An arginine projecting from a β-sheet, among acidic and hydrophobic residues, marked the site on the target, a bacterial DUF503 family protein. Every structure and binding outcome below was computed, and nothing was measured.

Target sequence: MVFSLGRIALYLREKPPSLKEKRRVVKSLKDRIRARFNVSISEVDNQDLRHRATLGIALVCSDRKQAQTISDRIVEFIREAKKVEIIEHDFIIENY

Starting design, an 87-residue minibinder: MIQKILARIYNEAGNLSPDEKAEFIIEQALQVKKNPESLSREDRIEILRLLLELAEELERENPDSESAPIYAVMKEVIERMLKRLEQ

Predicted starting complex, target first:
């Protein structure tokens, strides 16, 4: 059993006019990630900032290669999103 | 000097909301993993034990959080990092 725990710090390229609009952008991104990947995802920092969001991501896989592949694909998926830019991302992968 | 690091971690975590605390714990665990030469093995173990305590408390106190699955994986990851160092 392999765990992957990640954080992805995001910058919103066009500062939303309100926190409500920022939360809609972030929710849309989270929902799209959940639709494509079997992962747990939440905003874990910067909830009160219109131009920043930090996502926490957790997943469980059968092997390290799969955990790394899924983690990399999530990052690539986010890079393709037009409204956000990744400032920093890191994943910790630990196996049983 | 390890005592100052532990006190800083404890104090910073105490002022954070649950999700902010989770982010802080992840970031501290990443620093331990990325910079193994900056700290002794014993110091890394002590830091991870504190982080595990914080993660366990966070999971225990927030069972209904949207982030609860993240808290659970965070705890498991830190436990395994510790197990690896203590061998």

The binder laid its second and fourth helices across the sheet, the second covering that arginine, target Arg7.

The first round looked at K83E, and the prediction was essentially no change in binding. Neither lysine nor glutamate at this fourth-helix position kept steady contact with the target. Binder Asp19 and Lys33 gained polar contacts elsewhere, to no net benefit, and the start remained the working design.

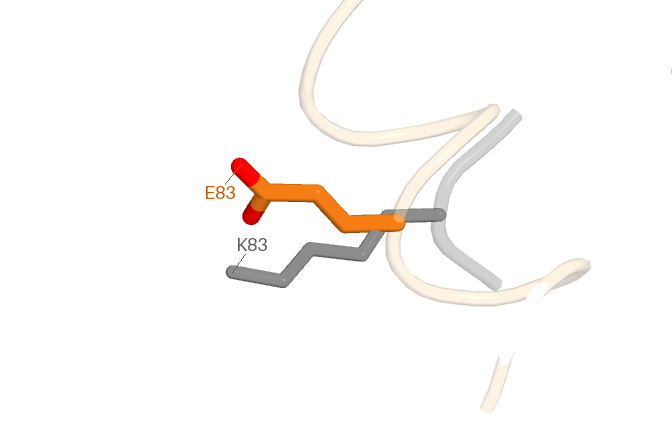
K83E, with no target residue near enough to draw; close-ups show the old side chain gray, the new one orange and target residues blue. Each close-up shows one of several predicted models, with close polar atoms joined by dashes; the text goes by what most predictions agree on, which may be fewer bonds.

It seemed from the model that I78F left affinity higher. The isoleucine, also on the fourth helix, had no steady partner, whereas phenylalanine just reached target Leu5, perhaps extending the hydrophobic patch. Binder Asp19 also gained a hydrogen bond to target Gln47. The edit was kept.

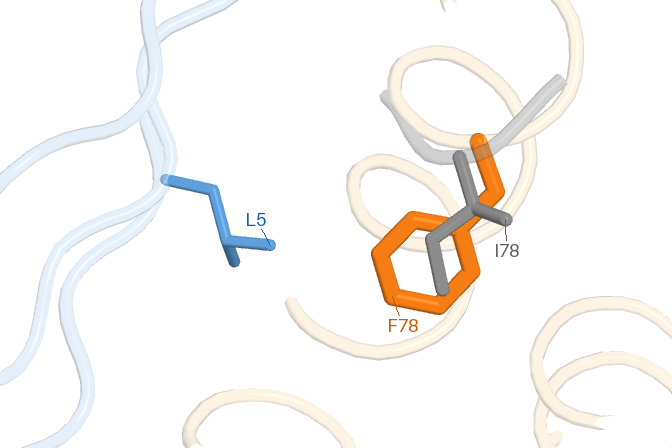
I78F with target Leu5.

With I70S, predicted binding went down sharply. Binder Ile70 had rested on target Ile41, Gly56 and Ala58, and the serine variant could not be placed with confidence. A small polar side chain presumably left this nonpolar surface unfilled. Ile70 stayed.

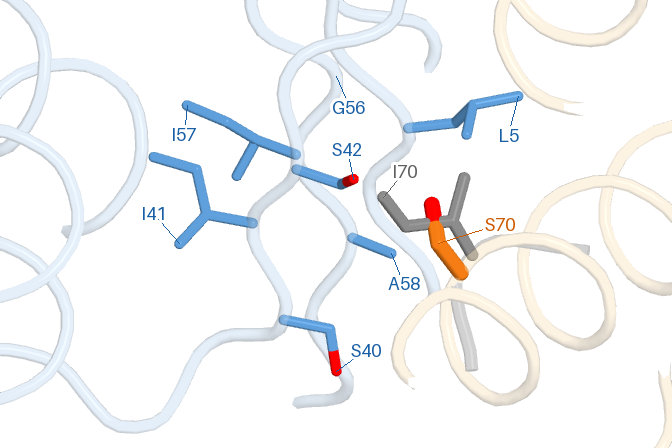
I70S, laid onto the earlier pose, with target Ile41, Gly56, Ala58 and neighbours.

The binder was next changed by E66K, and what followed in the model was impaired binding. The loop glutamate had formed salt bridges with target Lys30 and Arg34, while lysine only grazed target Ser42. Like charges probably kept it away from that basic helix, and the edit was dropped.

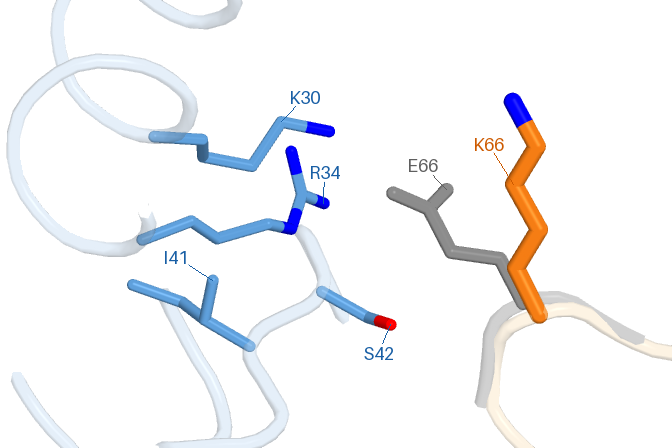
E66K with target Lys30, Arg34, Ile41 and Ser42.

Carrying E23N, the binder was predicted to bind much more readily. On the second helix, Glu23 had paired with target Arg7 but sat close to the like charge of target Asp45. Asparagine hydrogen-bonded to both and still lay against target Val44. Relieving the repulsion apparently outweighed losing the salt bridge, and E23N joined the working design.

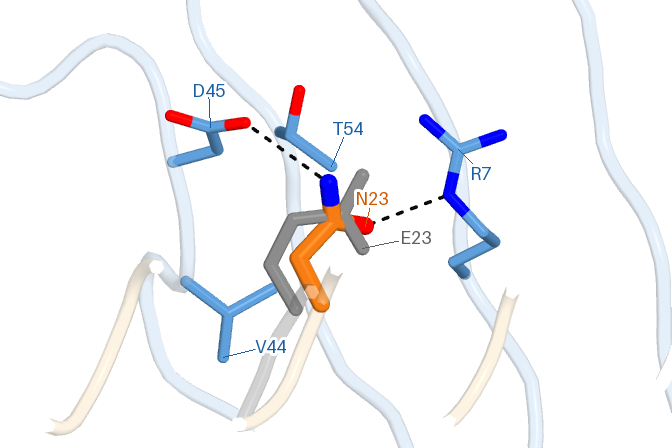
E23N with target Arg7, Val44, Asp45 and Thr54.

Modelling L30Q suggested poorer binding. Binder Leu30 had lain against target Arg7, Asp90 and Ile92. Glutamine added a hydrogen bond to Asp90 but lost Arg7, and binder Lys33 left Ile92. The new bond seemingly did not repay the lost nonpolar packing, so leucine stayed.

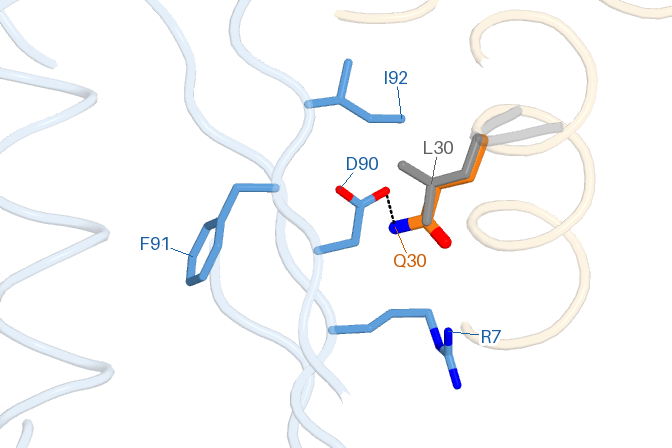
L30Q with target Arg7, Asp90, Phe91 and Ile92.

The next round examined A29L, for which the prediction was greatly reduced binding. Binder Ala29 had only brushed target Ile92. Leucine pressed against it, but binder Leu30 lost target Arg7 and binder Val77 lost target Leu5. The extra bulk may have displaced both helices, and it was not kept.

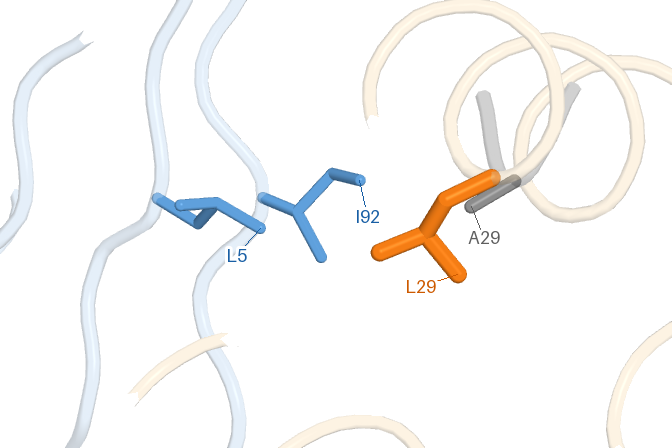
A29L with target Leu5 and Ile92.

N11S+M81R+R84K appeared to leave computed affinity far lower. Binder position 11 had no steady target contact before or after. Arg81 added a salt bridge to target Glu94, against which methionine had packed, and Lys84 preserved the existing one. However, binder Lys33 lost target Ile92 and Glu94, and binder Val77 lost target Leu5. This round alone could not assign blame, and all three edits were dropped.

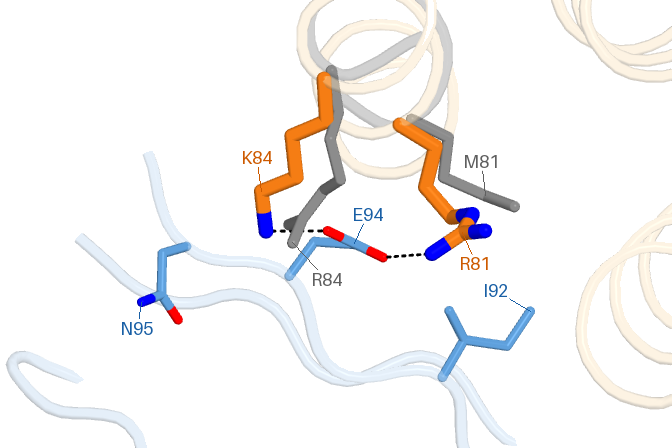
M81R+R84K with target Ile92, Glu94 and Asn95.

With R80H, predicted binding stayed about level. Binder Arg80 had lain along target Glu94, Asn95 and Tyr96, hydrogen-bonding to the Asn95 backbone. Histidine kept Glu94 and Tyr96 but lost Asn95, suggesting that this bond at the target's C-terminus mattered little. The working design was unchanged.

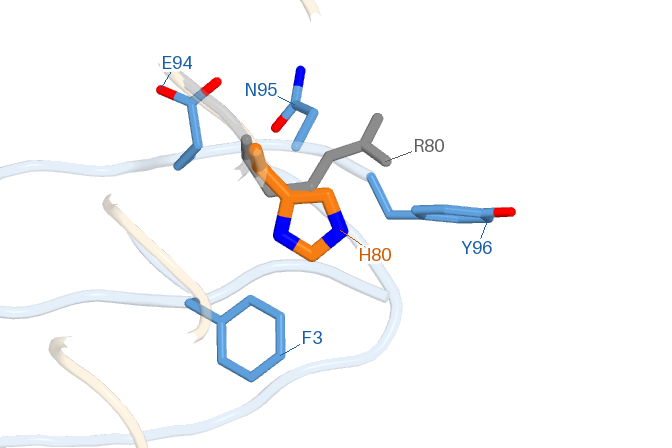
R80H with target Phe3, Glu94, Asn95 and Tyr96.

The binder then received S67A+P69G+E79K, and the computed result was enhanced binding. Alanine gave up Ser67's hydrogen bond to target Ser42, and binder Glu66 formed one instead. Glycine only skimmed target Ser40 and Ala58, where proline had rested on Ser40, and position 79 remained without a steady partner. Smaller residues may have let the start of the fourth helix settle better, but no edit was isolated. All three were carried forward.

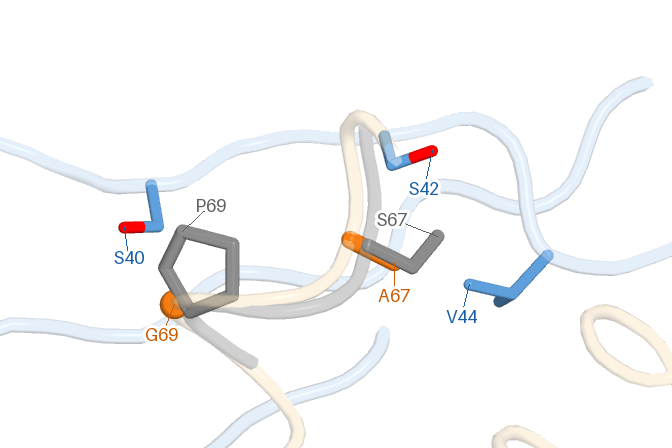
S67A+P69G with target Ser40, Ser42 and Val44.

Bearing M81R alone, the binder was expected to bind far less readily. Arginine again formed a salt bridge with target Glu94, while binder Val77 lost target Leu5 and Ile92. The new ion pair seemed to come at the cost of hydrophobic packing, which could also account for the earlier triple variant containing it. Met81 stayed.

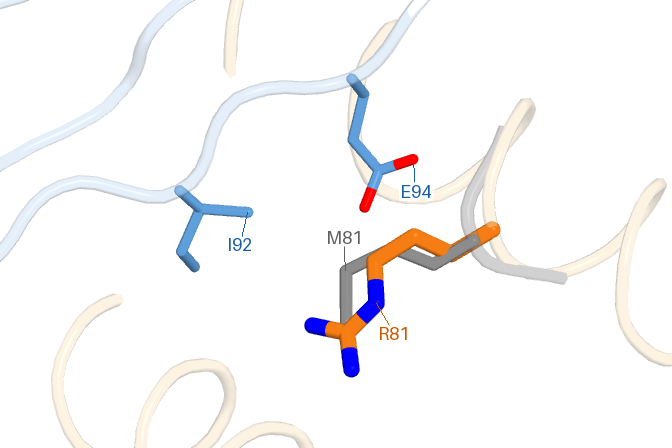
M81R with target Ile92 and Glu94.

Modelling D19F+M74I+E76I suggested much poorer binding. Binder Phe19 still met target Val44 but lacked the aspartate's hydrogen bond to target Gln47. On the fourth helix, Ile74 kept methionine's contact with target Leu5, and Ile76 added target Tyr96 to the glutamate's contact with Phe3. Elsewhere, binder Phe78, Lys33 and Glu66 lost target Leu5, Ile92 and Ser42, respectively. The edits could not be separated, and none was kept.

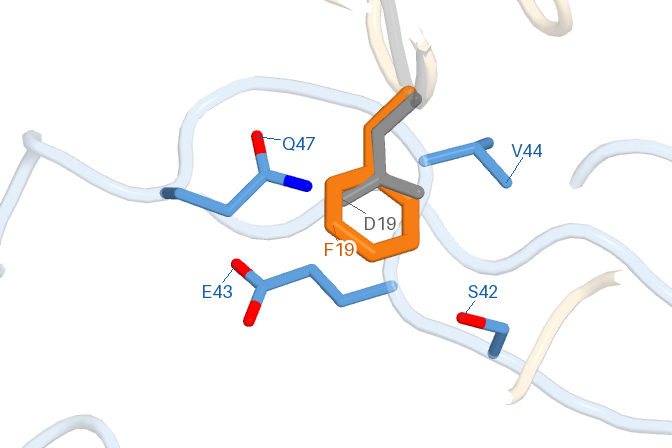
D19F with target Ser42, Glu43, Val44 and Gln47.

K83E was looked at again, now on the updated working design, and the prediction was no appreciable effect on binding. Lysine and glutamate each only brushed target Tyr96, so charge seemed unimportant at this edge. Lys83 stayed.

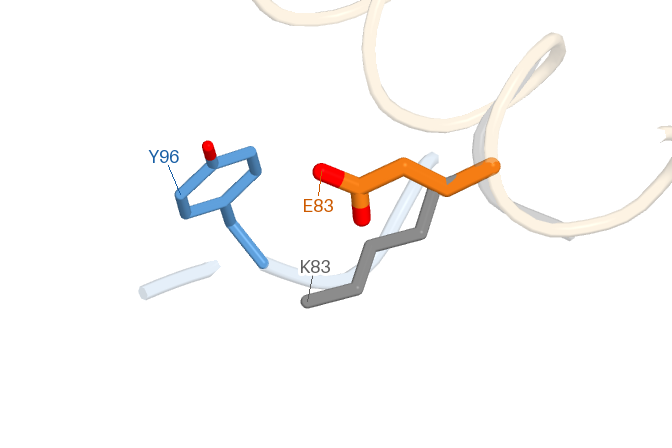
K83E with target Tyr96.

It seemed from the model that A67D left affinity much lower. Aspartate hydrogen-bonded to target Ser42, which alanine had only grazed, but binder Glu66 lost both that serine and its salt bridges to target Lys30 and Arg34. The adjacent acid probably pushed Glu66 out of place, and the edit was dropped.

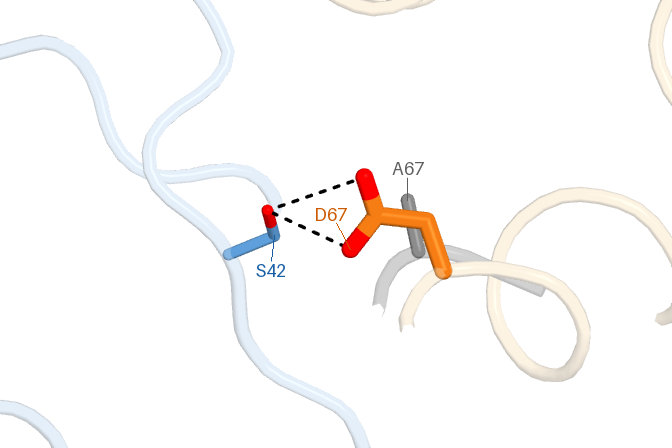
A67D with target Ser42.

With I70Y, predicted binding fell steeply. Tyrosine kept target Gly56 and Ala58, reached Leu5, Val44 and Ile57, and hydrogen-bonded to the target's Gly6 backbone. Yet it left target Ile41, and binder Leu30, Glu66 and Phe78 lost target Arg7, Ser42 and Leu5, respectively. Read with the serine variant, this suggested a spot suited to a medium-sized hydrophobic residue. Ile70 was retained.

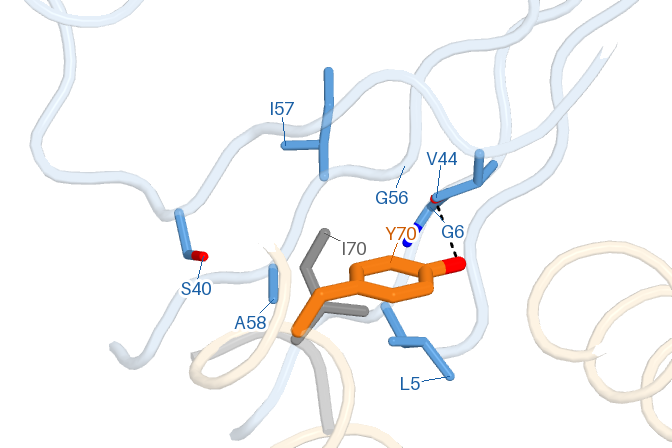
I70Y with target Leu5, Gly6, Ser40, Val44, Gly56, Ile57 and Ala58.

The second helix was changed by A22T+E27Q+K34N, and enhanced binding followed in the model. Threonine packed against target Val44, which alanine had only brushed. Gln27 stayed against target Arg7 without the glutamate's salt bridge. Asn34 hydrogen-bonded to target Asp90, and binder Lys33 took over Lys34's salt bridge to it. Binder Lys33 and Leu30 also reached target Phe91. The gain could not be credited to any one edit, and all three were kept.

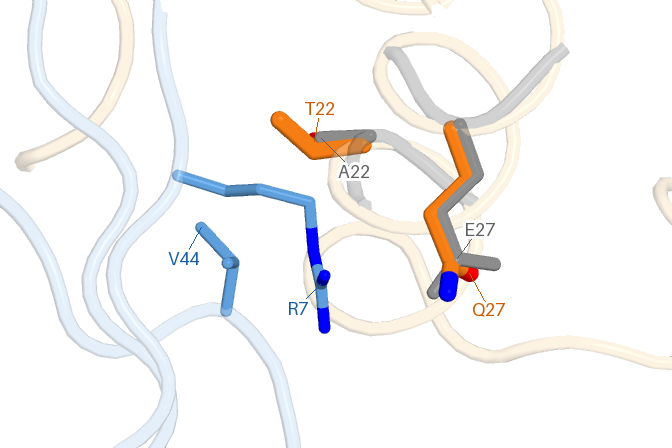
A22T+E27Q with target Arg7 and Val44.

That variant was the best overall, combining A22T+E23N+E27Q+K34N+S67A+P69G+I78F+E79K. It had a confidently modelled interface and was predicted to bind far better than the start.

Final design: MIQKILARIYNEAGNLSPDEKTNFIIQQALQVKNNPESLSREDRIEILRLLLELAEELERENPDSEAAGIYAVMKEVFKRMLKRLEQ

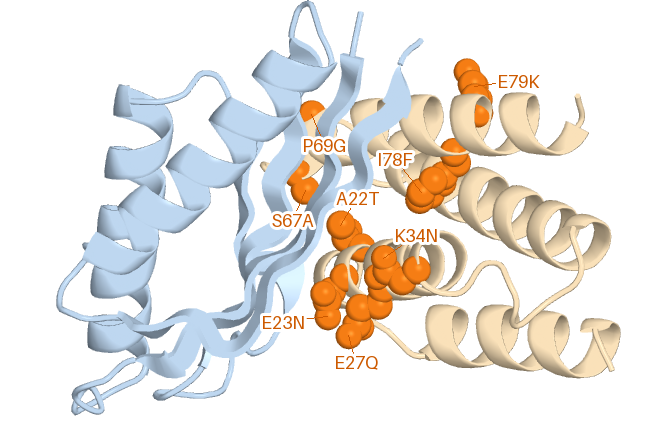
The final complex, with the target pale blue, the binder pale orange and side chains differing from the start as orange spheres.

The predictions favored a closely fitted hydrophobic centre: binder Ile70 over target Ile41, Gly56 and Ala58, binder Val77 and Phe78 at target Leu5, and binder Leu30 at target Arg7 and Ile92, with a small Ala29 beside it and methionine at 81. Around this centre they favored a neutral amide at binder position 23, bridging target Arg7 and Asp45, and an acid at 66, facing target Lys30 and Arg34. Small residues at binder positions 67 and 69, threonine at 22 and amides at 27 and 34 were supported only as groups, while 80 and 83 tolerated the changes tried.

The predictions disfavored serine or tyrosine at binder position 70, bulk at 29, glutamine at 30, lysine at 66, aspartate at 67 and arginine at 81. A new hydrogen bond or salt bridge was generally a poor trade when it disturbed existing packing or the pairing of binder Glu66.